# Shaping an antibody against an acylphosphatase

Target, an acylphosphatase from Acidobacteriota: MITAKRYFVQGRVQGVGFRFFVEDVASGLGLKGFVRNLSDGRVEVYAVGEESVLDRLRDQLQVGPRSSRVEQVVEMAAEVVHSKTFCIERSL

Starting antibody Fv: VH: QVQLVQSGAEVKKPGSSVKVSCKASGGSTTRYFISWVRQAPGQGLEYLGYIFPQNGNARYNQKFKGRVTITADKSTSTAYMELSSLRSEDTAVYYCARVPIYYSGDEKNSYWGQGTMVTVSS VL: DVVMTQSPLSLPVTLGQPASISCRSSQSLVVGNAPQLLYWFQQRPGQSPRRLIYKVSNRASGVPDRFSGSGSGTDFTLKISRVEAEDVGVYYCMQADYFPYTFGQGTKLEIK

The site centers on a target helix carrying D55, R56, D59, Q60, Q62 and V63. On one side lie the G64–S68 loop and the strand around E71; on the other, G28 and L29. Antibody residues are labelled VH or VL and numbered sequentially along each chain; unlabelled residues are the target's.

Every structure and binding verdict here comes from computation, not experiment. Each round alters the baseline, the best design so far, and its changes carry forward only if they improve on it.

## Round 1

Q: VH R31 hydrogen-bonds to the G64/P65 backbone, VH F52 covers Q62 and V63, and VH N55 bonds to Q62. What is the net effect of VH R31K/F52V/N55T?

A: A predicted gain, and a new baseline. VH K31 bonds to the loop, while VH V52 gives up V63. VH T55 keeps the Q62 bond and adds packing along V70–Q72, suggesting that branched threonine suits this strand.

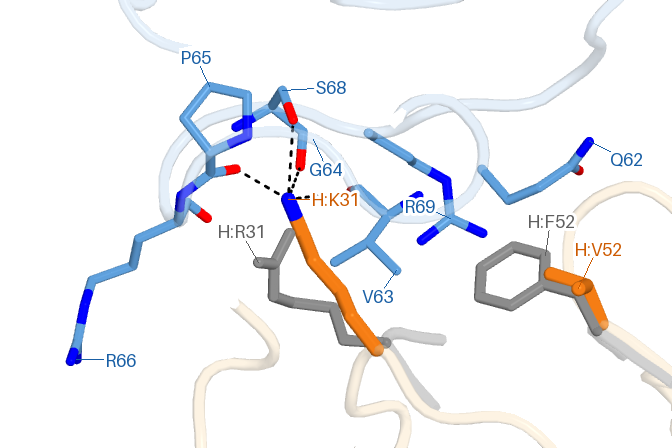
VH R31K/F52V near Q62, V63 and P65, with old side chains gray, new ones orange and target residues blue. Throughout, dashed lines are the polar contacts of just the one model drawn; some don't hold up in repeat predictions, and the text doesn't count them.

## Round 2

Q: VH K31 bonds to the loop, VH F33 lies against D59, Q62 and V63, and VH V52 meets Q62. Does VH K31L/F33T/V52L retain, exceed or fall short of baseline binding?

A: It is predicted to fall far short. No reliable pose emerges, though leucine's inability to replace lysine's hydrogen bonds may contribute.

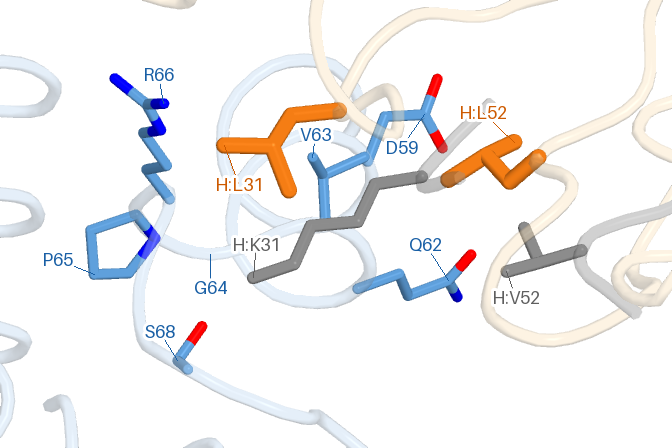
VH K31L/V52L near Q62, V63 and S68.

## Round 3

Q: VH Y102 touches Q60, VL V31 meets L29 and V53, and VL Y101 bonds to D59. Does VH Y102F with VL V31Y/Y101I make a stronger partner?

A: No, a much weaker one in the prediction. The antibody cannot be placed with confidence, so contacts offer no explanation.

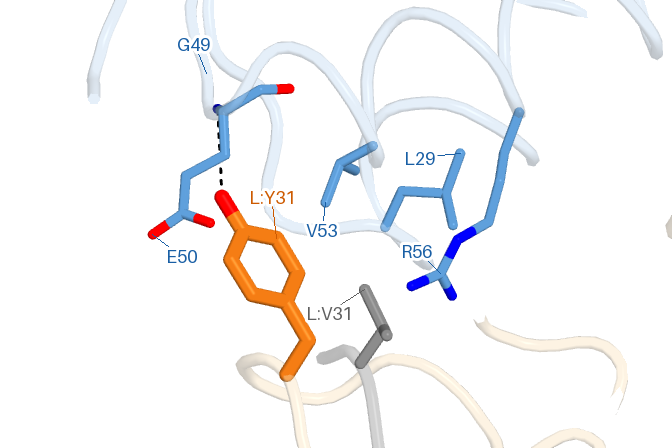
VL V31Y near L29, V53 and R56.

## Round 4

Q: VH F33 rests on the central helix, VH N57 bonds to Q62, and VL D97 pairs with R56. What is the net effect of VH F33R/N57W with VL D97Q?

A: Essentially none is predicted. VH R33 forms a salt bridge with D59, VH W57 covers R58 and Q62, and VL Q97 hydrogen-bonds to R56. One salt bridge gained may offset another lost.

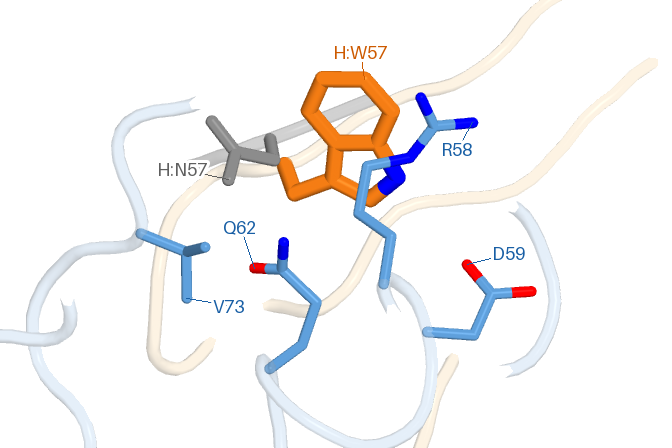
VH N57W near R58, Q62 and V73.

## Round 5

Q: VH F33 and VH V52 share Q62, VH Y103 touches V25 and Q60, and VL Y98 meets S52. Does VH F33Y/V52T/Y103N with VL Y98R match, beat or trail the baseline?

A: Modelled binding trails far behind. VH Y33 bonds to the D59 backbone but leaves Q62 and V63, and VH N103 finds no lasting contact. VH T52 and VL R98 keep the old partners. Lost packing is a plausible cause.

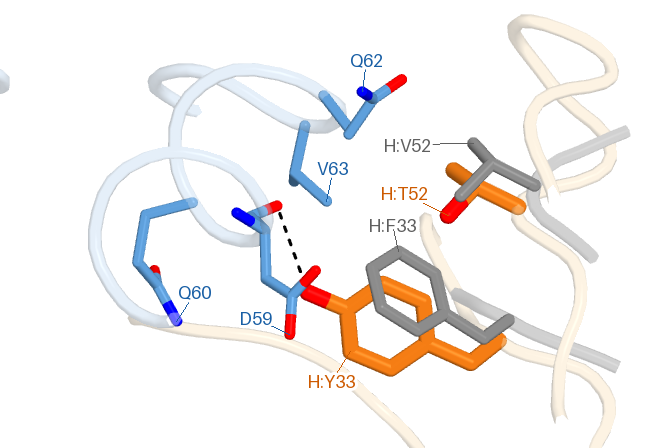
VH F33Y/V52T near D59, Q62 and V63.

## Round 6

Q: VH I101 touches V63, VH Y103 meets V25 and Q60, and VL G32 grazes G28. Does VH I101A/Y103N with VL G32Y give a stronger partner?

A: No, a roughly equivalent one is predicted. VH A101 keeps V63, VH N103 meets F21, and VL Y32 spreads across S27–G30, perhaps compensating for the removed ring.

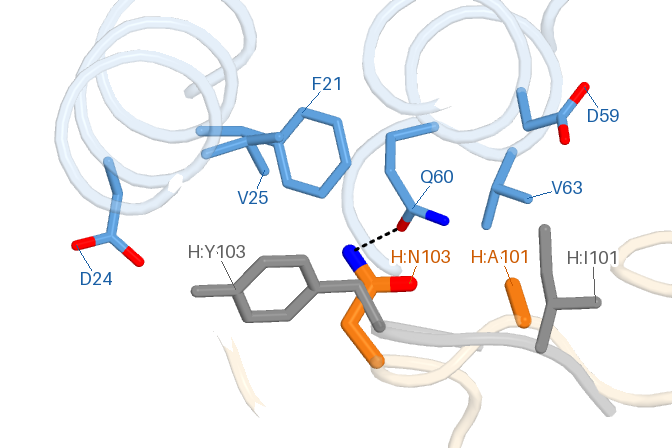
VH I101A/Y103N near F21, V25, Q60 and V63.

## Round 7

Q: VH Q54 skims R69–E71, VL A60 has no regular contact, and VL D97 pairs with R56. What is the net effect of VH Q54G with VL A60S/D97G?

A: A computed gain, so all three carry forward. Both glycines only brush the target, and VL S60 stays clear. VH Y102 gains D59, but the R56 salt bridge and VL Y101's bond to D59 disappear. The contacts do not explain the improvement.

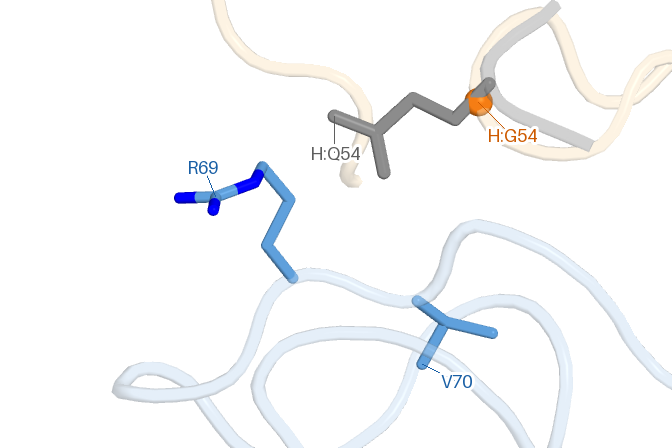
VH Q54G near R69 and V70.

## Round 8

Q: VH F33 covers D59 and V63, VH G54 skims the strand, VH T55 holds Q62 and V70–Q72, and VH S104 is unengaged. Does VH F33Y/G54A/T55A/S104Y retain, exceed or fall short of baseline binding?

A: It falls far short in the model. VH Y33 and VH Y104 bond to the backbones of D59 and D24 respectively, but both alanines hardly reach the target. Losing threonine's contacts probably outweighs the additions.

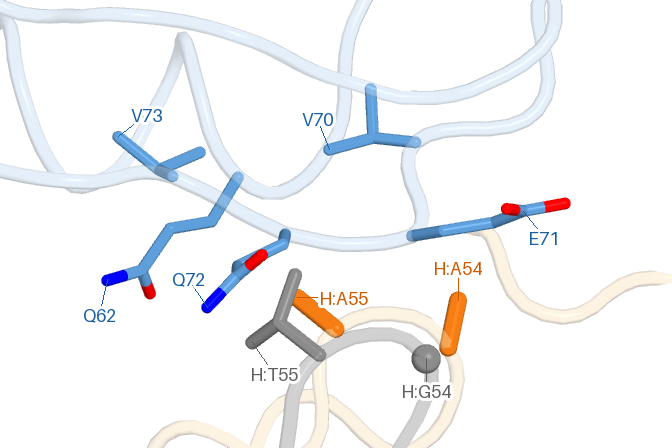
VH G54A/T55A near Q62 and V70–Q72.

## Round 9

Q: VH T55 spans Q62 and the strand, VL V31 touches L29 and V53, and VL N33 bonds backbone to backbone with G28. Does VH T55N with VL V31L/N33I make a stronger partner?

A: No, a far weaker one is expected. VH N55 bonds to Q62 but keeps only E71 on the strand. VL L31 retains V53 and VL I33 meets L29 and G30, while the G28 bonds from VL 33 and 34 vanish. Either region could be responsible.

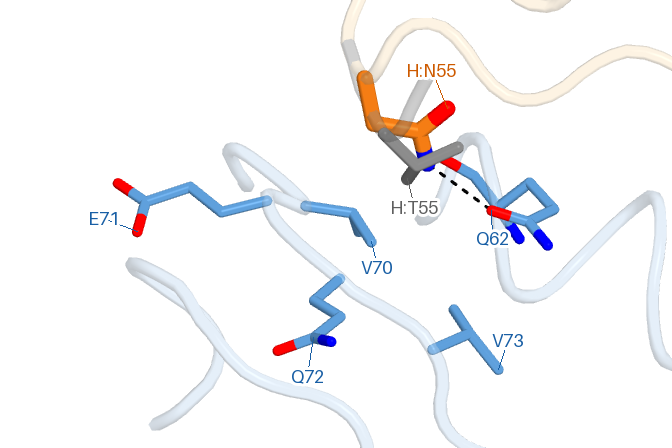
VH T55N near Q62 and V70–V73.

## Round 10

Q: VH K31 bonds to the loop, VH V52 touches Q62, VH I101 now lacks a steady partner, and VL V31 meets L29 and V53. What is the net effect of VH K31R/V52F/I101Q with VL V31T?

A: A predicted gain, making this the baseline. VH R31 adds a bond to the G64 backbone, and VH F52 covers D59, Q62 and V63, though VH F33 loses its packing. VH Q101 bonds to Q60, and VL T31, shaped like valine, keeps its packing while bonding to R56. The added hydrogen bonds may help together.

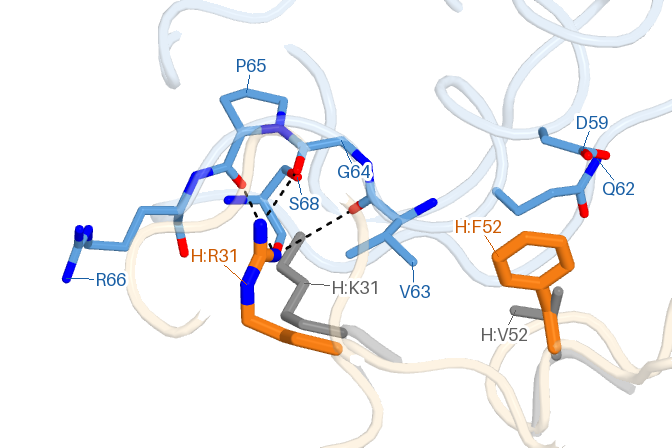
VH K31R/V52F near D59, Q62, V63 and G64.

## Round 11

Q: VH G54 grazes the strand, VH T55 lies along it, and VH Q101 bonds to Q60. Does VH G54Q/T55N/Q101Y match, beat or trail the baseline?

A: Computed binding trails by a wide margin. VH Q54 stays peripheral, VH N55 loses V70 and Q72, and VH Y101 touches D59 and Q60 without bonding. VH N57's bond to the V73 backbone also goes, suggesting a looser hold on the strand.

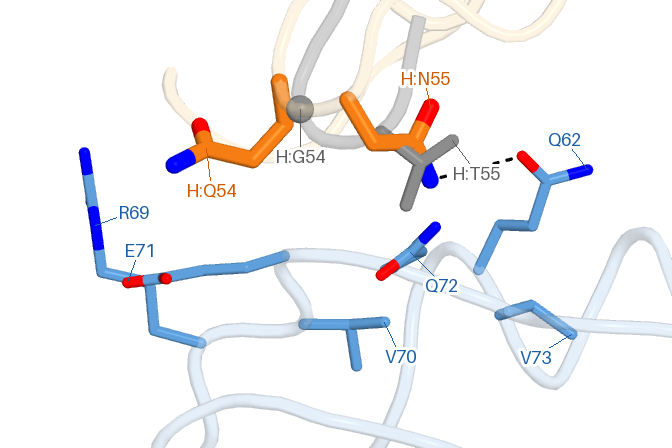
VH G54Q/T55N near Q62 and R69–V73.

## Round 12

Q: VH G54 and VH T55 face the strand, while VH Q101 engages Q60 and V63. Does VH G54Q/T55N/Q101R give a stronger partner?

A: No, a much weaker one is predicted. VH R101 keeps only V63, VH N55 only its Q62 bond, and the V73 bond goes again. The changes shared with round 11 are suspects, but so is losing glutamine's bond to Q60.

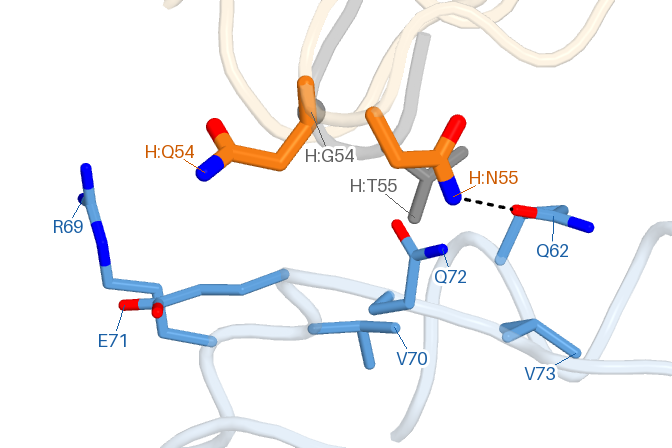
VH G54Q/T55N beside Q62, V70, E71 and Q72.

## Round 13

Q: VH R31 bonds to the loop, VH F52 covers the central helix, and VL N33 bonds to G28. What is the net effect of VH R31K/F52V with VL N33L?

A: A large predicted loss. VH K31 drops G64, VH V52 keeps only Q62, and VL L33 trades the G28 bond for contact with G30. Round 1 may therefore have improved despite VH R31K/F52V, although the VL change clouds the comparison.

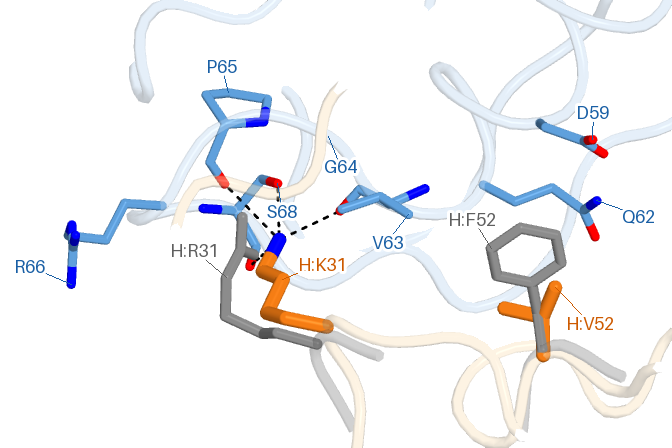
VH R31K/F52V near D59, Q62, V63 and G64.

## Round 14

Q: VL T31 bonds to R56, and VL N33 and VL A34 bond to the G28 backbone. Does VL T31F/N33Q/A34W retain, exceed or fall short of baseline binding?

A: It is predicted to fall short. Both G28 bonds survive and VL W34 reaches V25, L29, R56 and Q60, but R56 loses its bonds to VL 31 and VL P35. Aromatic bulk seems a poor substitute for them.

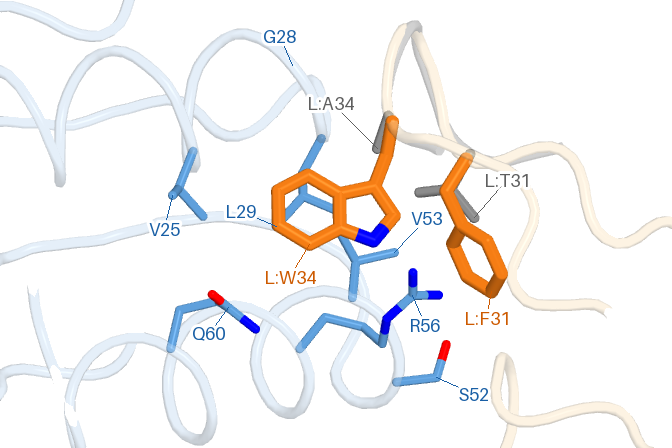
VL T31F/A34W near V25, L29, V53 and R56.

## Round 15

Q: VH Y50 bonds to D59, VH Y102 touches Q60, and VL N33 and VL A34 hold G28. Does VH Y50G/Y102K with VL N33I/A34G make a stronger partner?

A: No, a far weaker one in the model. VH G50 loses D59 and VH K102 scarcely reaches Q60. VL I33 lies along G28–G30 without the backbone bond, while VL G34 keeps its bond but loses L29. Stripping two rings from the central helix likely contributes.

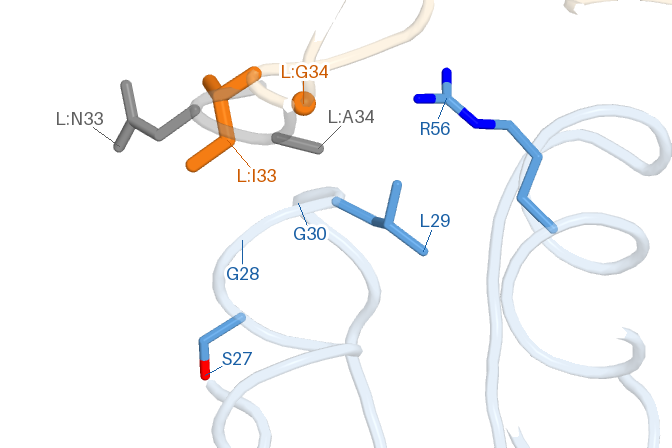
VL N33I/A34G near G28, L29 and G30.

## What this target wants

The best design comes from round 10 and is predicted to bind far better than the start, with a confidently modelled interface. Its net changes are VH Q54G/N55T/I101Q and VL V31T/A60S/D97G.

Final sequence: VH: QVQLVQSGAEVKKPGSSVKVSCKASGGSTTRYFISWVRQAPGQGLEYLGYIFPGTGNARYNQKFKGRVTITADKSTSTAYMELSSLRSEDTAVYYCARVPQYYSGDEKNSYWGQGTMVTVSS VL: DVVMTQSPLSLPVTLGQPASISCRSSQSLVTGNAPQLLYWFQQRPGQSPRRLIYKVSNRSSGVPDRFSGSGSGTDFTLKISRVEAEDVGVYYCMQAGYFPYTFGQGTKLEIK

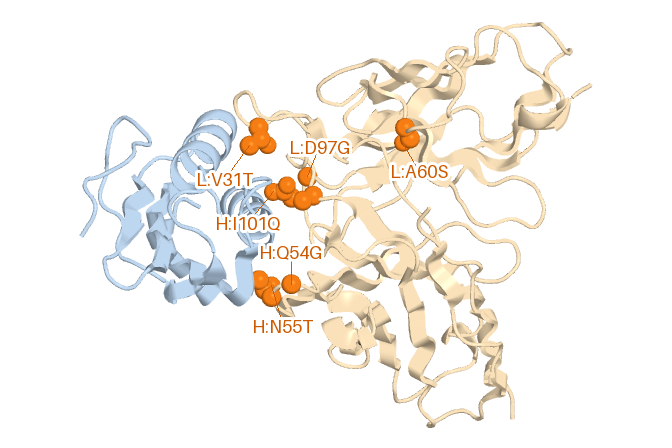
The final complex, with the target pale blue, the antibody pale orange and side chains that differ from the start as orange spheres.

No change is tested alone, so individual preferences are inferences. On the central helix, the predictions favor aromatic rings at VH 50, 52, 102 and 103, flanked by polar partners: VH Q101 for Q60 and positively charged VH R59 for D55. They favor arginine at VH 31, whose several donors suit the loop's backbone. Between Q62 and the strand, they favor threonine at VH 55, supported by VH G54 and VH N57.

Across the site, they favor compact residues: VL T31 to touch L29 and V53 while bonding to R56, with VL N33 and VL A34 holding the G28 backbone.

The predictions argue against alanine or asparagine at VH 55, leucine or isoleucine at VL 33, and bulky side chains at VL 31. Every round introducing one of these lowers predicted binding, even when new contacts appear elsewhere.